Substitutions in an antibody Fv directed at a peptidylprolyl isomerase

A site lined with aromatic rings and bordered by loops poses a double problem: a binder must cover nonpolar surface while finding partners for the polar groups it buries. The target here, a eukaryotic peptidylprolyl isomerase, presented such a site to an antibody Fv. All structures and binding effects described below were computed, and none was measured.

Target sequence: MGVEKEVIQAGTGPKPVPGQNVTVHCTGYGKNGDLSQKFWSTKDPGQQPFTFKIGQGQVIKGWDEGVLGMQLGEVARLRCTPDYAYGAGGFPAWGIQPNSALVFEIEVLRAQ

Starting Fv: VH: QVQLQESGPGLVKPSETLSLTCTVSGFSLSSYYLHWVRQAPGKGLEWLGVIFSNGRKFYNTPFTSRLTISVDTSKNQFSLKLSSVTAADTAVYYCARGDGSALYHWGQGTLVTVSS VL: EIVLTQSPDFQSVTPKEKVTITCRASQSVKNYLHWYQQKPDQSPKLLIKHASTLLSGIPSRFSGSGSGTDFTLTINSLEAEDAATYYCQQSMFLPFTFGQGTKLEIK

This is the structural model for those sequences.
Amino acid sequence: MGVEKEVIQAGTGPKPVPGQNVTVHCTGYGKNGDLSQKFWSTKDPGQQPFTFKIGQGQVIKGWDEGVLGMQLGEVARLRCTPDYAYGAGGFPAWGIQPNSALVFEIEVLRAQ
Amino acid sequence: QVQLQESGPGLVKPSETLSLTCTVSGFSLSSYYLHWVRQAPGKGLEWLGVIFSNGRKFYNTPFTSRLTISVDTSKNQFSLKLSSVTAADTAVYYCARGDGSALYHWGQGTLVTVSS
Amino acid sequence: EIVLTQSPDFQSVTPKEKVTITCRASQSVKNYLHWYQQKPDQSPKLLIKHASTLLSGIPSRFSGSGSGTDFTLTINSLEAEDAATYYCQQSMFLPFTFGQGTKLEIK
Repeated sequence: MGVEKEVIQAGTGPKPVPGQNVTVHCTGYGKNGDLSQKFWSTKDPGQQPFTFKIGQGQVIKGWDEGVLGMQLGEVARLRCTPDYAYGAGGFPAWGIQPNSALVFEIEVLRAQ
Repeated sequence: QVQLQESGPGLVKPSETLSLTCTVSGFSLSSYYLHWVRQAPGKGLEWLGVIFSNGRKFYNTPFTSRLTISVDTSKNQFSLKLSSVTAADTAVYYCARGDGSALYHWGQGTLVTVSS
Repeated sequence: EIVLTQSPDFQSVTPKEKVTITCRASQSVKNYLHWYQQKPDQSPKLLIKHASTLLSGIPSRFSGSGSGTDFTLTINSLEAEDAATYYCQQSMFLPFTFGQGTKLEIK
């Protein structure tokens, strides 16, 4: 399974339906293979919450599949295999090595 | 078949905002990096920034106050806005798809001229 | 910011000769160095990634070598269609940077 979810804080209401726009905050972990080390957050300077159309293959697979299982206001950790995250090539300049498994801590802010 | 196509106004007045769209087809936006690169007439290539399919982005340092790169997943488009333009921003603007290192699919480019 | 310095800036060459273009990085970029060809009025085309990996469909007369700070693009037997500007680009550090370009013309 390419993404596994661990609930950190329960949300309320229905889960997103494929085709809805979902807005999230996210913090990513796994810099240089160390899952305790942050590599990026939508809360960092110059970043912002991200809105995407869920279930349409338009974001990384870990988010597209993992966030479908999350209610509004839920905070969860998504443990993603490389092909569900930054892929075989990674992004070395961001500290994401090739074939990195990563953890994303995601908060669902809106679903509409 | 992977395709990237830039579009937008070819002429922009000084101090206004340059706005371009890159429309993509032939691939899913997931797991790919979308870049903007420009080339002033007769000059070399200048990398502007990147956005990934999880919203993560980085802008080249001279542009951090003026540049916005975004993606609209509902339209298979990503965009560039560059505010407060001057004649120095006249260039051919390219969008490109990368694998995290190299830029292996490029649009045909669109010339934007900044002039009164 | 990583500066990539190409040499030469310009070279006029005879067909069938061997051409060597160099790219020197201001600090090590390991093998995260890529080469592009740009013909007049065209988009850049990726030739070689990761210093030495030739892309599918690129003629075998092109090759790349080097690591760290010193890199070389070689065209083993130049053909007329190889007249173009060549750029190196590094992806080890943000921002990504390009060399200033090397223009090849046919004598």

Numbering is sequential along each chain. Binder residues are marked heavy-chain or light-chain, and unmarked residues belong to the target.

Heavy-chain Y33F with K57R tightened the predicted hold on the target relative to the starting design. Heavy-chain Phe33 still lay against Tyr86, Phe91 and Trp94 but, lacking a hydroxyl, gave up the hydrogen bond to the Gly90 backbone. Heavy-chain Arg57 kept its backbone bond to Gln47 and also reached Gln48, while heavy-chain Ser53 gained a backbone bond to Ile60. Neither substitution could be credited alone, and both were carried forward.

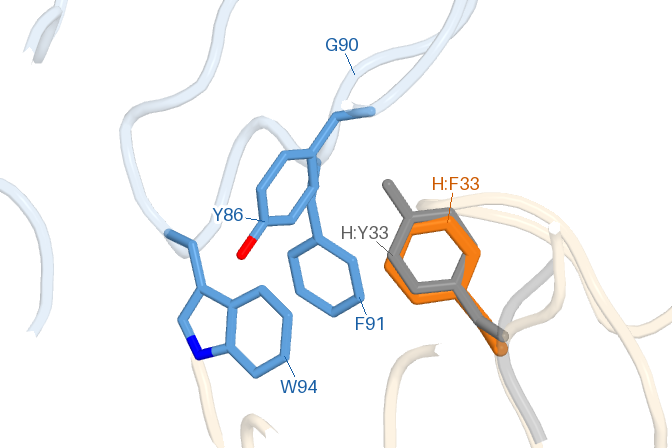
Heavy-chain Y33F beside Tyr86, Gly90, Phe91 and Trp94, with the old side chain gray, the new one orange and target residues blue. Only one of the repeated predictions is pictured each time, with dashes for its possible hydrogen bonds; a bond that most other predictions lack is treated as absent in the text.

With heavy-chain S53R, N54V and F58L, predicted recognition of the target was far poorer than for the running best. The complex could not be modelled reliably. Heavy-chain Asn54 had contacted Trp40, Ile60 and Trp63 and hydrogen-bonded to Tyr86. A valine side chain cannot supply that bond, which may have contributed.

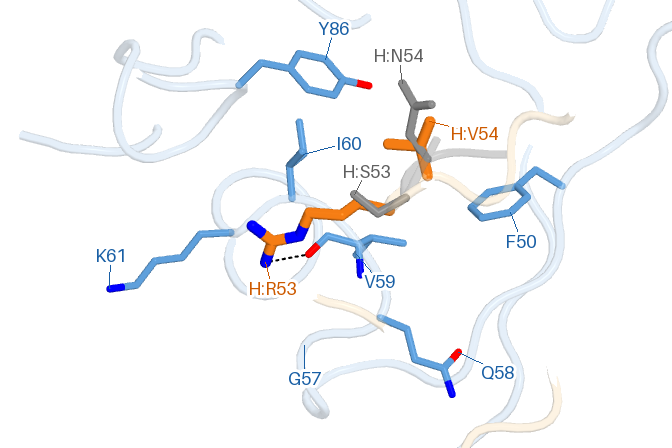
Heavy-chain N54V and S53R near Gln58, Val59, Ile60 and Tyr86.

Heavy-chain Y32F, G55D and R56W amounted to a predicted loss for binding. No dependable pose emerged, so the cause remained uncertain. Heavy-chain Arg56 had bonded to the Phe39 backbone and rested against Trp40 and Trp94, where a rigid indole might fit poorly. The other two positions had only grazed the target.

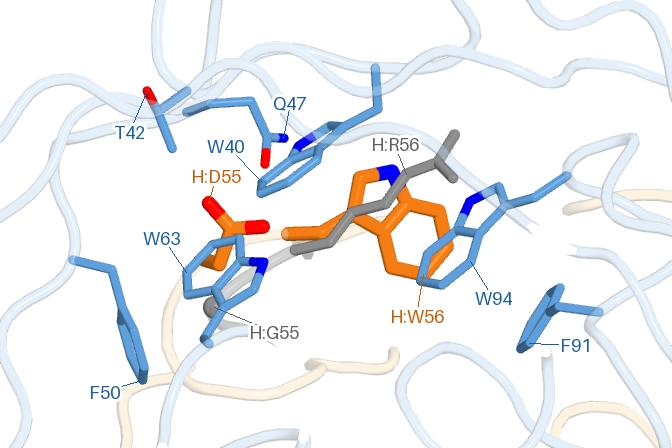
Heavy-chain R56W and G55D, laid onto the earlier pose, near Trp40, Gln47, Phe50 and Trp94.

Heavy-chain G55E with S101T left the predicted hold far looser. The original residues had made only slight contact, heavy-chain Gly55 with Trp40, Gln47 and Phe50, and heavy-chain Ser101 with Pro92. The variant had no reliable placement, but a charged side chain may be hard to accommodate where glycine sat.

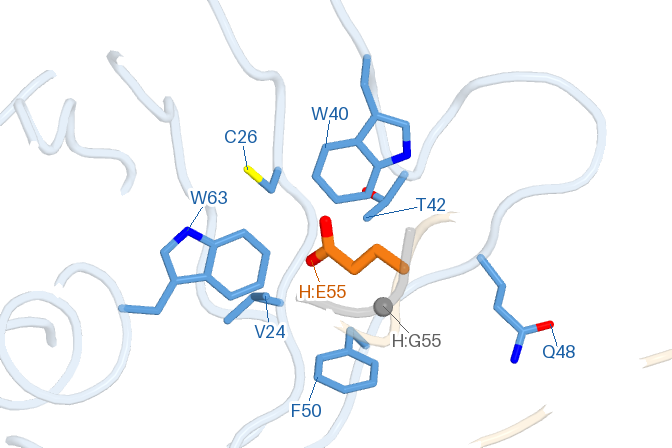
Heavy-chain G55E, laid onto the earlier pose, near Trp40, Gln48, Phe50 and Trp63.

In the heavy-chain R56M variant, predicted recognition was far better. Methionine gave up the arginine's bond to the Phe39 backbone and instead packed against that residue, along with Trp40 and Trp94. A flexible, uncharged side chain probably suited this aromatic cluster. Heavy-chain Ser28 and Ser30 gained bonds to the Gly57 backbone, and heavy-chain Ser53 switched its bond from Ile60 to Gln58. This variant became the running best.

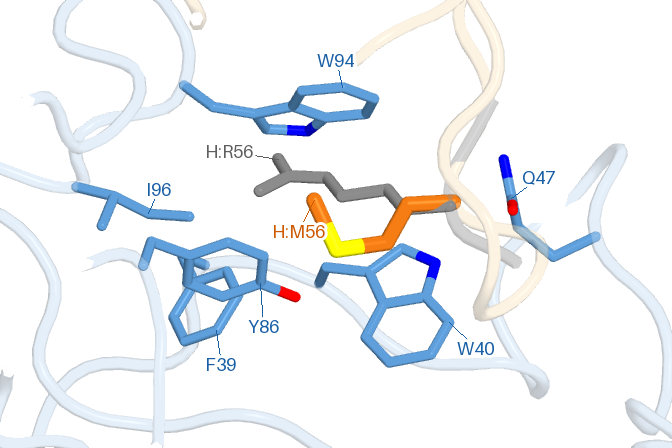
Heavy-chain R56M among Phe39, Trp40, Tyr86 and Trp94.

Heavy-chain S53M with light-chain Y32L and S91I was a large predicted loss. Heavy-chain Met53 forfeited the bond to the Gln58 backbone for only glancing contact, and light-chain Leu32 scarcely reached Pro92, against which the tyrosine had rested. The bonds to Gly57 also disappeared, suggesting that polar anchors had been lost with little packing in return.

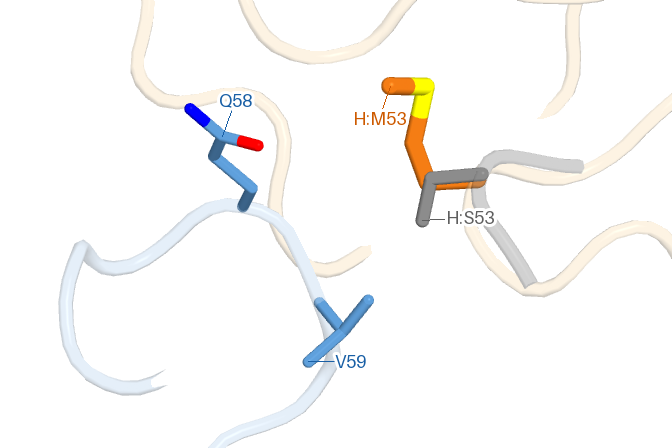
Heavy-chain S53M beside Gln58 and Val59.

Heavy-chain N54E alone made the computed hold far looser. The asparagine had touched Phe50 and Trp63 and bonded to Tyr86, whereas the glutamate variant gave no trustworthy pose. In this version of the CDR-H2 loop, the added length or charge was apparently not accommodated.

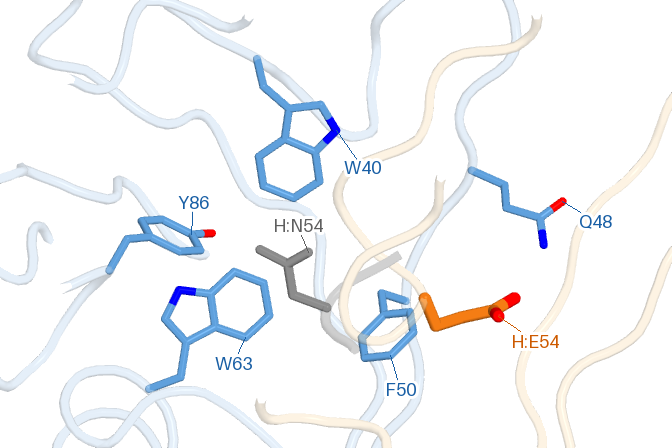
Heavy-chain N54E, laid onto the earlier pose, near Trp40, Phe50, Trp63 and Tyr86.

With heavy-chain S30E, V50I and G100F, modelled recognition was far poorer. Heavy-chain Ser30 had lain along Gly57 to Val59, heavy-chain Val50 against Phe91 and Trp94, and heavy-chain Gly100 near Gly90 to Pro92. Every substitution added bulk, so crowding was plausible, although no reliable structure was available to show it.

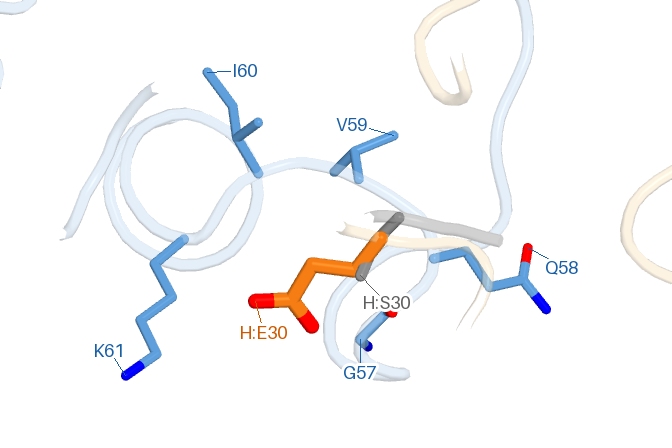
Heavy-chain S30E, laid onto the earlier pose, along Gly57 to Lys61.

Heavy-chain S28A and M56I with light-chain S91L counted as a large predicted loss. The binding geometry was unresolved. Alanine removed the hydroxyl available for bonding to Gly57, and branched isoleucine may have followed the contours of Phe39, Trp40 and Trp94 less well than methionine.

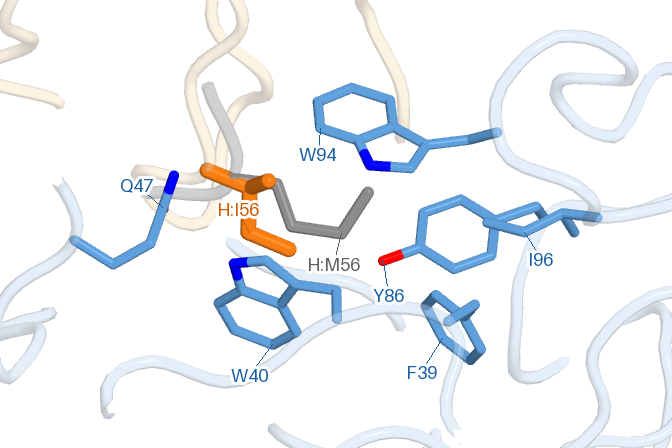
Heavy-chain M56I, laid onto the earlier pose, near Phe39, Trp40 and Trp94.

Heavy-chain F52H and N54E with light-chain M92D left the predicted hold about as it was. Heavy-chain Glu54 now lay against Val59, Ile60 and Trp63, bonding to Tyr86 and the Ile60 backbone. Heavy-chain His52 kept the phenylalanine's contact with Tyr86 but released Ile60, while light-chain Asp92 stayed peripheral. Because glutamate alone had fared so poorly, the smaller neighbor may have opened its path to Ile60. The running best was unchanged.

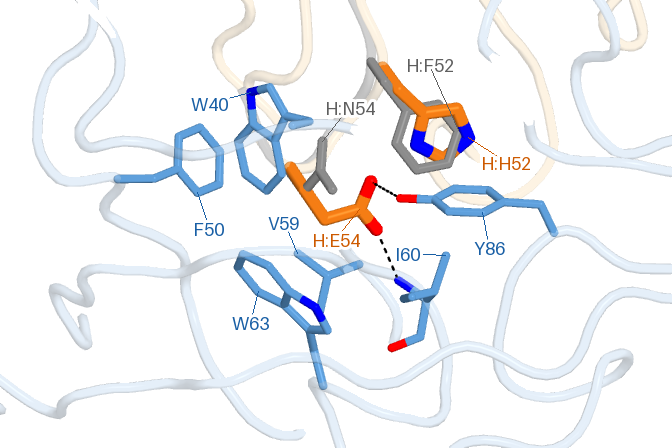
Heavy-chain N54E and F52H near Val59, Ile60, Trp63 and Tyr86.

In the variant pairing heavy-chain N54E with light-chain L94F, predicted recognition was far poorer, and no pose could be trusted. The glutamate again had heavy-chain Phe52 as its neighbor, and a larger ring replaced the leucine that had fitted against Phe91, Ala93 and Trp94. Either change could have been responsible.

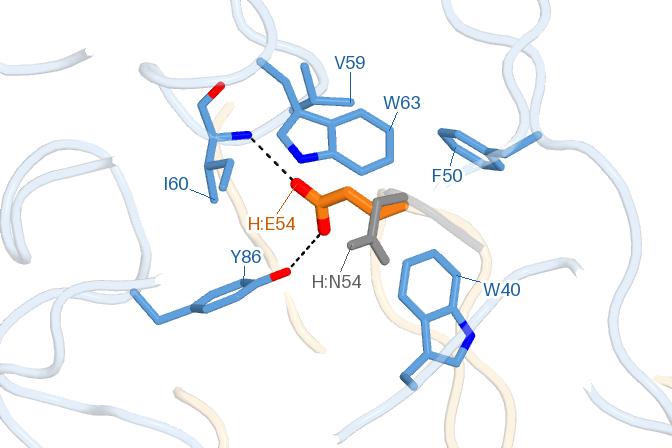
Heavy-chain N54E near Phe50, Ile60, Trp63 and Tyr86.

Heavy-chain S30Q and G100W with light-chain S91R were a large setback for predicted binding. Small residues facing Gly57 to Val59 and Gly90 to Ala93 were all replaced by larger ones. They may have obstructed close approach, but the new contacts could not be established.

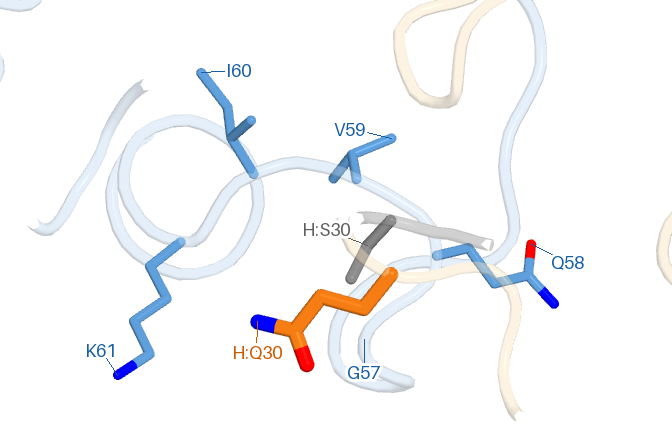
Heavy-chain S30Q along Gly57 to Lys61.

Light-chain L94F alone left the modelled hold far looser. Phenylalanine met Phe91, Ala93 and Trp94, as leucine had. Although heavy-chain Arg57 gained contact with Gln48, heavy-chain Val50 lost Phe91 and heavy-chain Ser28 lost its bond to Gly57. The ring may therefore have shifted the seating of the Fv.

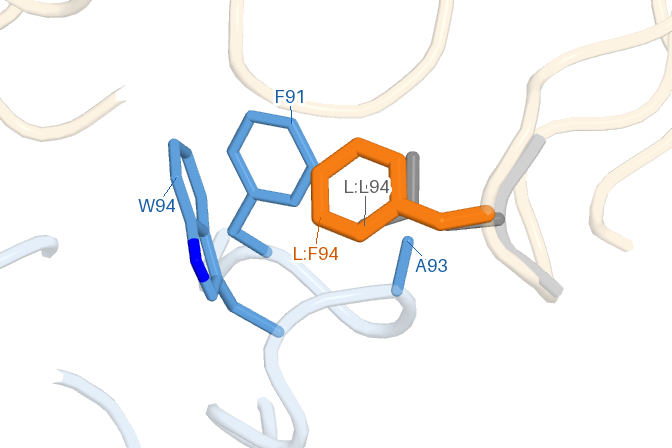
Light-chain L94F beside Phe91, Ala93 and Trp94.

With heavy-chain S31G, F52N and N54E, predicted recognition was far better. Heavy-chain Asn52 exchanged ring packing against Ile60 and Tyr86 for a hydrogen bond to Tyr86. Heavy-chain Glu54 settled among Val59, Ile60, Trp63 and Tyr86, bonding to both Tyr86 and the Ile60 backbone, while heavy-chain Gly31 only brushed the target. Heavy-chain Met56 added contact with Tyr86 and heavy-chain Arg57 bonded to Gln48, although heavy-chain Ser30 and Ser53 lost their bonds to Gly57 and Gln58. A small polar neighbor plausibly let the carboxylate reach partners that offset the cost of burying it, but the individual contributions were not isolated. All three substitutions entered the running best.

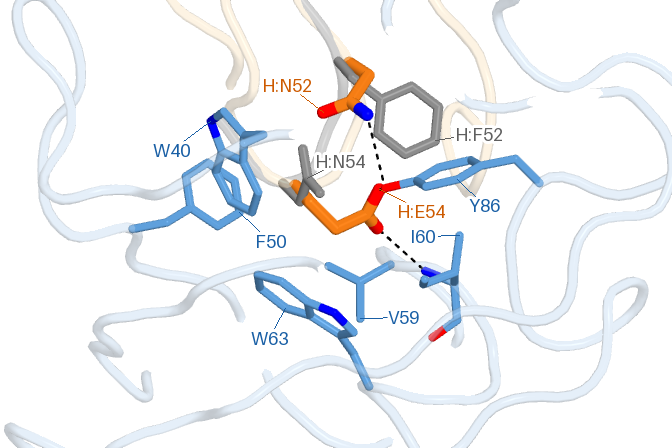
Heavy-chain N54E and F52N near Val59, Ile60, Trp63 and Tyr86.

Heavy-chain E54R and G100S with light-chain L94I were a large predicted loss. Arginine extended to Phe104 and the Tyr84 backbone and still bonded to Tyr86, but lost the Ile60 backbone bond, as might be expected when a donor replaces an acceptor. Heavy-chain Ser100 engaged Gly90 and Phe91, yet light-chain Ile94 and heavy-chain His35 and Val50 no longer met Phe91. The new contacts apparently did not compensate.

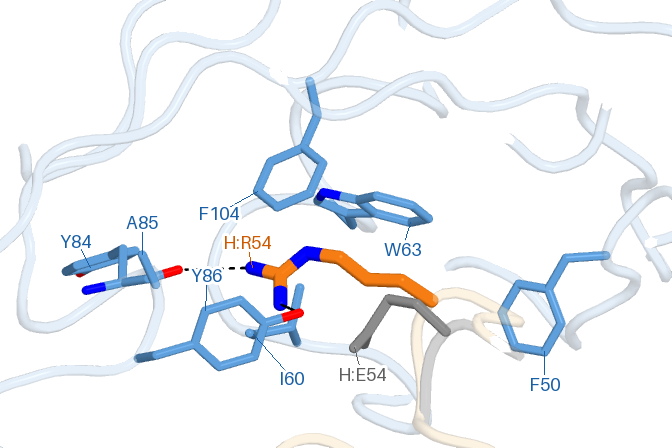
Heavy-chain E54R near Ile60, Trp63, Tyr84, Tyr86 and Phe104.

Heavy-chain S30I, G55R and M56I made the expected hold far looser. Heavy-chain Ile30 spread across Gly57 to Ile60 but lost the serine's bond to the Val59 backbone, and heavy-chain Arg55 leaned on Phe50. Heavy-chain Ile56 retained Trp40 and Trp94 but not Phe39 or Tyr86, consistent with a shorter reach than methionine. No single cause could be separated out.

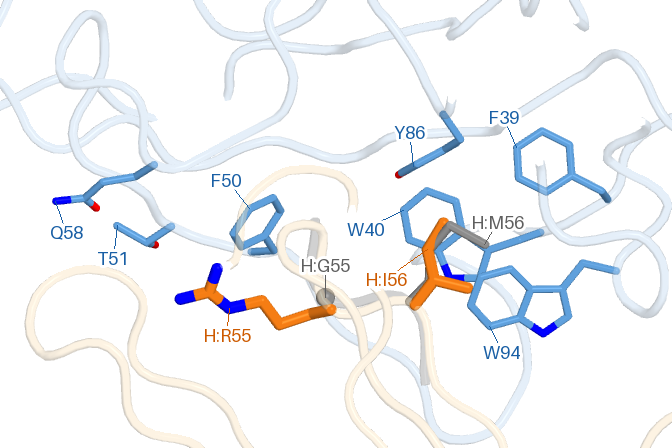
Heavy-chain M56I and G55R near Phe39, Trp40, Phe50, Tyr86 and Trp94.

In the heavy-chain E54D variant, computed recognition was poorer. Aspartate preserved the bonds to Ile60 and Tyr86 but no longer packed against Tyr86, and heavy-chain Arg57 and Ser74 lost their bonds to Gln48 and Gln58. With charge unchanged, the extra methylene of glutamate appeared to matter.

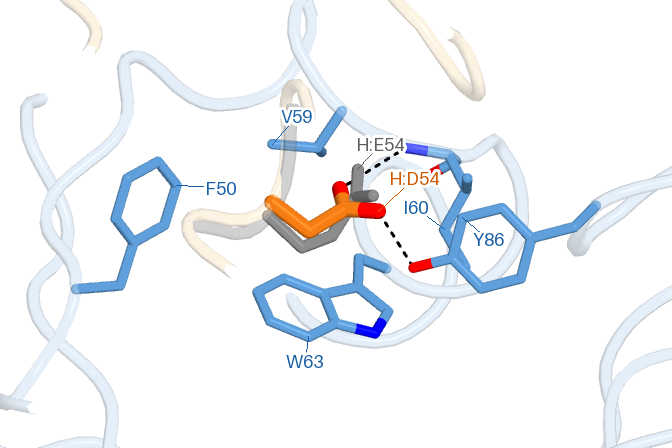
Heavy-chain E54D near Val59, Ile60, Trp63 and Tyr86.

Light-chain L94I was a predicted loss for binding. Isoleucine touched Phe91, Ala93 and Trp94 just as leucine had, so the local contacts did not explain the result. Farther away, heavy-chain Met56 lost Tyr86 and heavy-chain Arg57 lost its Gln48 bond, while heavy-chain Ser30 gained a bond to Ile60, possibly reflecting a small shift of the Fv.

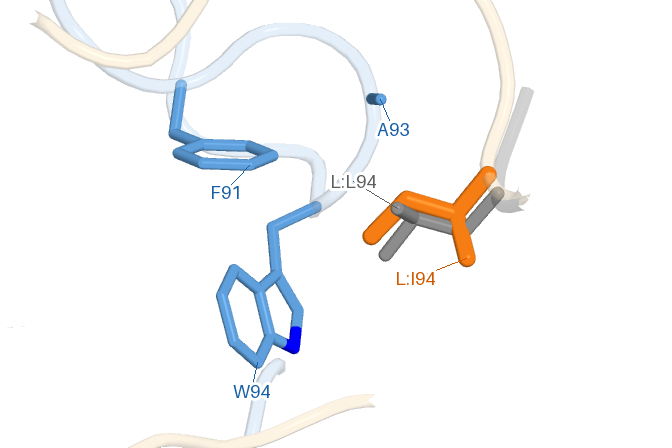
Light-chain L94I beside Phe91, Ala93 and Trp94.

The best design overall carried heavy-chain S31G, Y33F, F52N, N54E, R56M and K57R, with the light chain unaltered. Its interface was modelled with confidence, and its predicted binding was far better than that of the starting Fv.

Final Fv: VH: QVQLQESGPGLVKPSETLSLTCTVSGFSLSGYFLHWVRQAPGKGLEWLGVINSEGMRFYNTPFTSRLTISVDTSKNQFSLKLSSVTAADTAVYYCARGDGSALYHWGQGTLVTVSS VL: EIVLTQSPDFQSVTPKEKVTITCRASQSVKNYLHWYQQKPDQSPKLLIKHASTLLSGIPSRFSGSGSGTDFTLTINSLEAEDAATYYCQQSMFLPFTFGQGTKLEIK

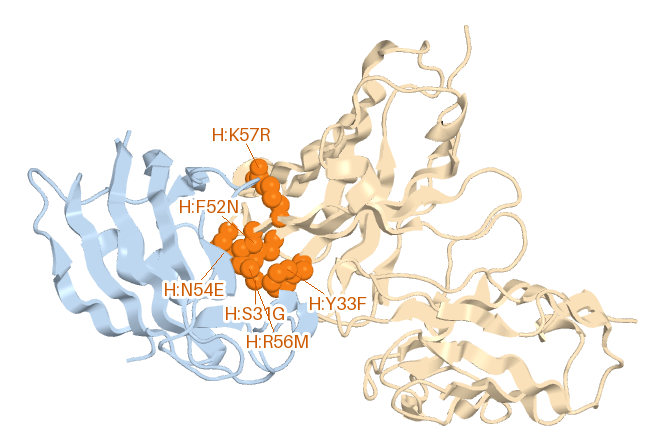
The final complex, with the target pale blue, the binder pale orange and side chains that differ from the start as orange spheres.

The predictions favored an interface centered on CDR-H2. Heavy-chain position 56 did best with flexible, nonpolar methionine against Phe39, Trp40, Tyr86 and Trp94. Heavy-chain position 54 did best with glutamate bridging Tyr86 and the Ile60 backbone, when accompanied by heavy-chain Asn52 and Gly31. Around this core, heavy-chain Phe33 and Val50 and light-chain Leu94 gave nonpolar cover to Phe91 and Trp94, heavy-chain Ser28 and Ser30 bonded to the backbone of Gly57 and Val59, and heavy-chain Arg57 engaged Gln47 and Gln48. The predictions disfavored heavy-chain Glu54 beside heavy-chain Phe52, shortening that glutamate to aspartate, and replacing light-chain Leu94 with phenylalanine or isoleucine. Larger residues at heavy-chain positions 30, 53, 55 and 100 and light-chain position 91 also fared poorly, although they were examined only in combinations.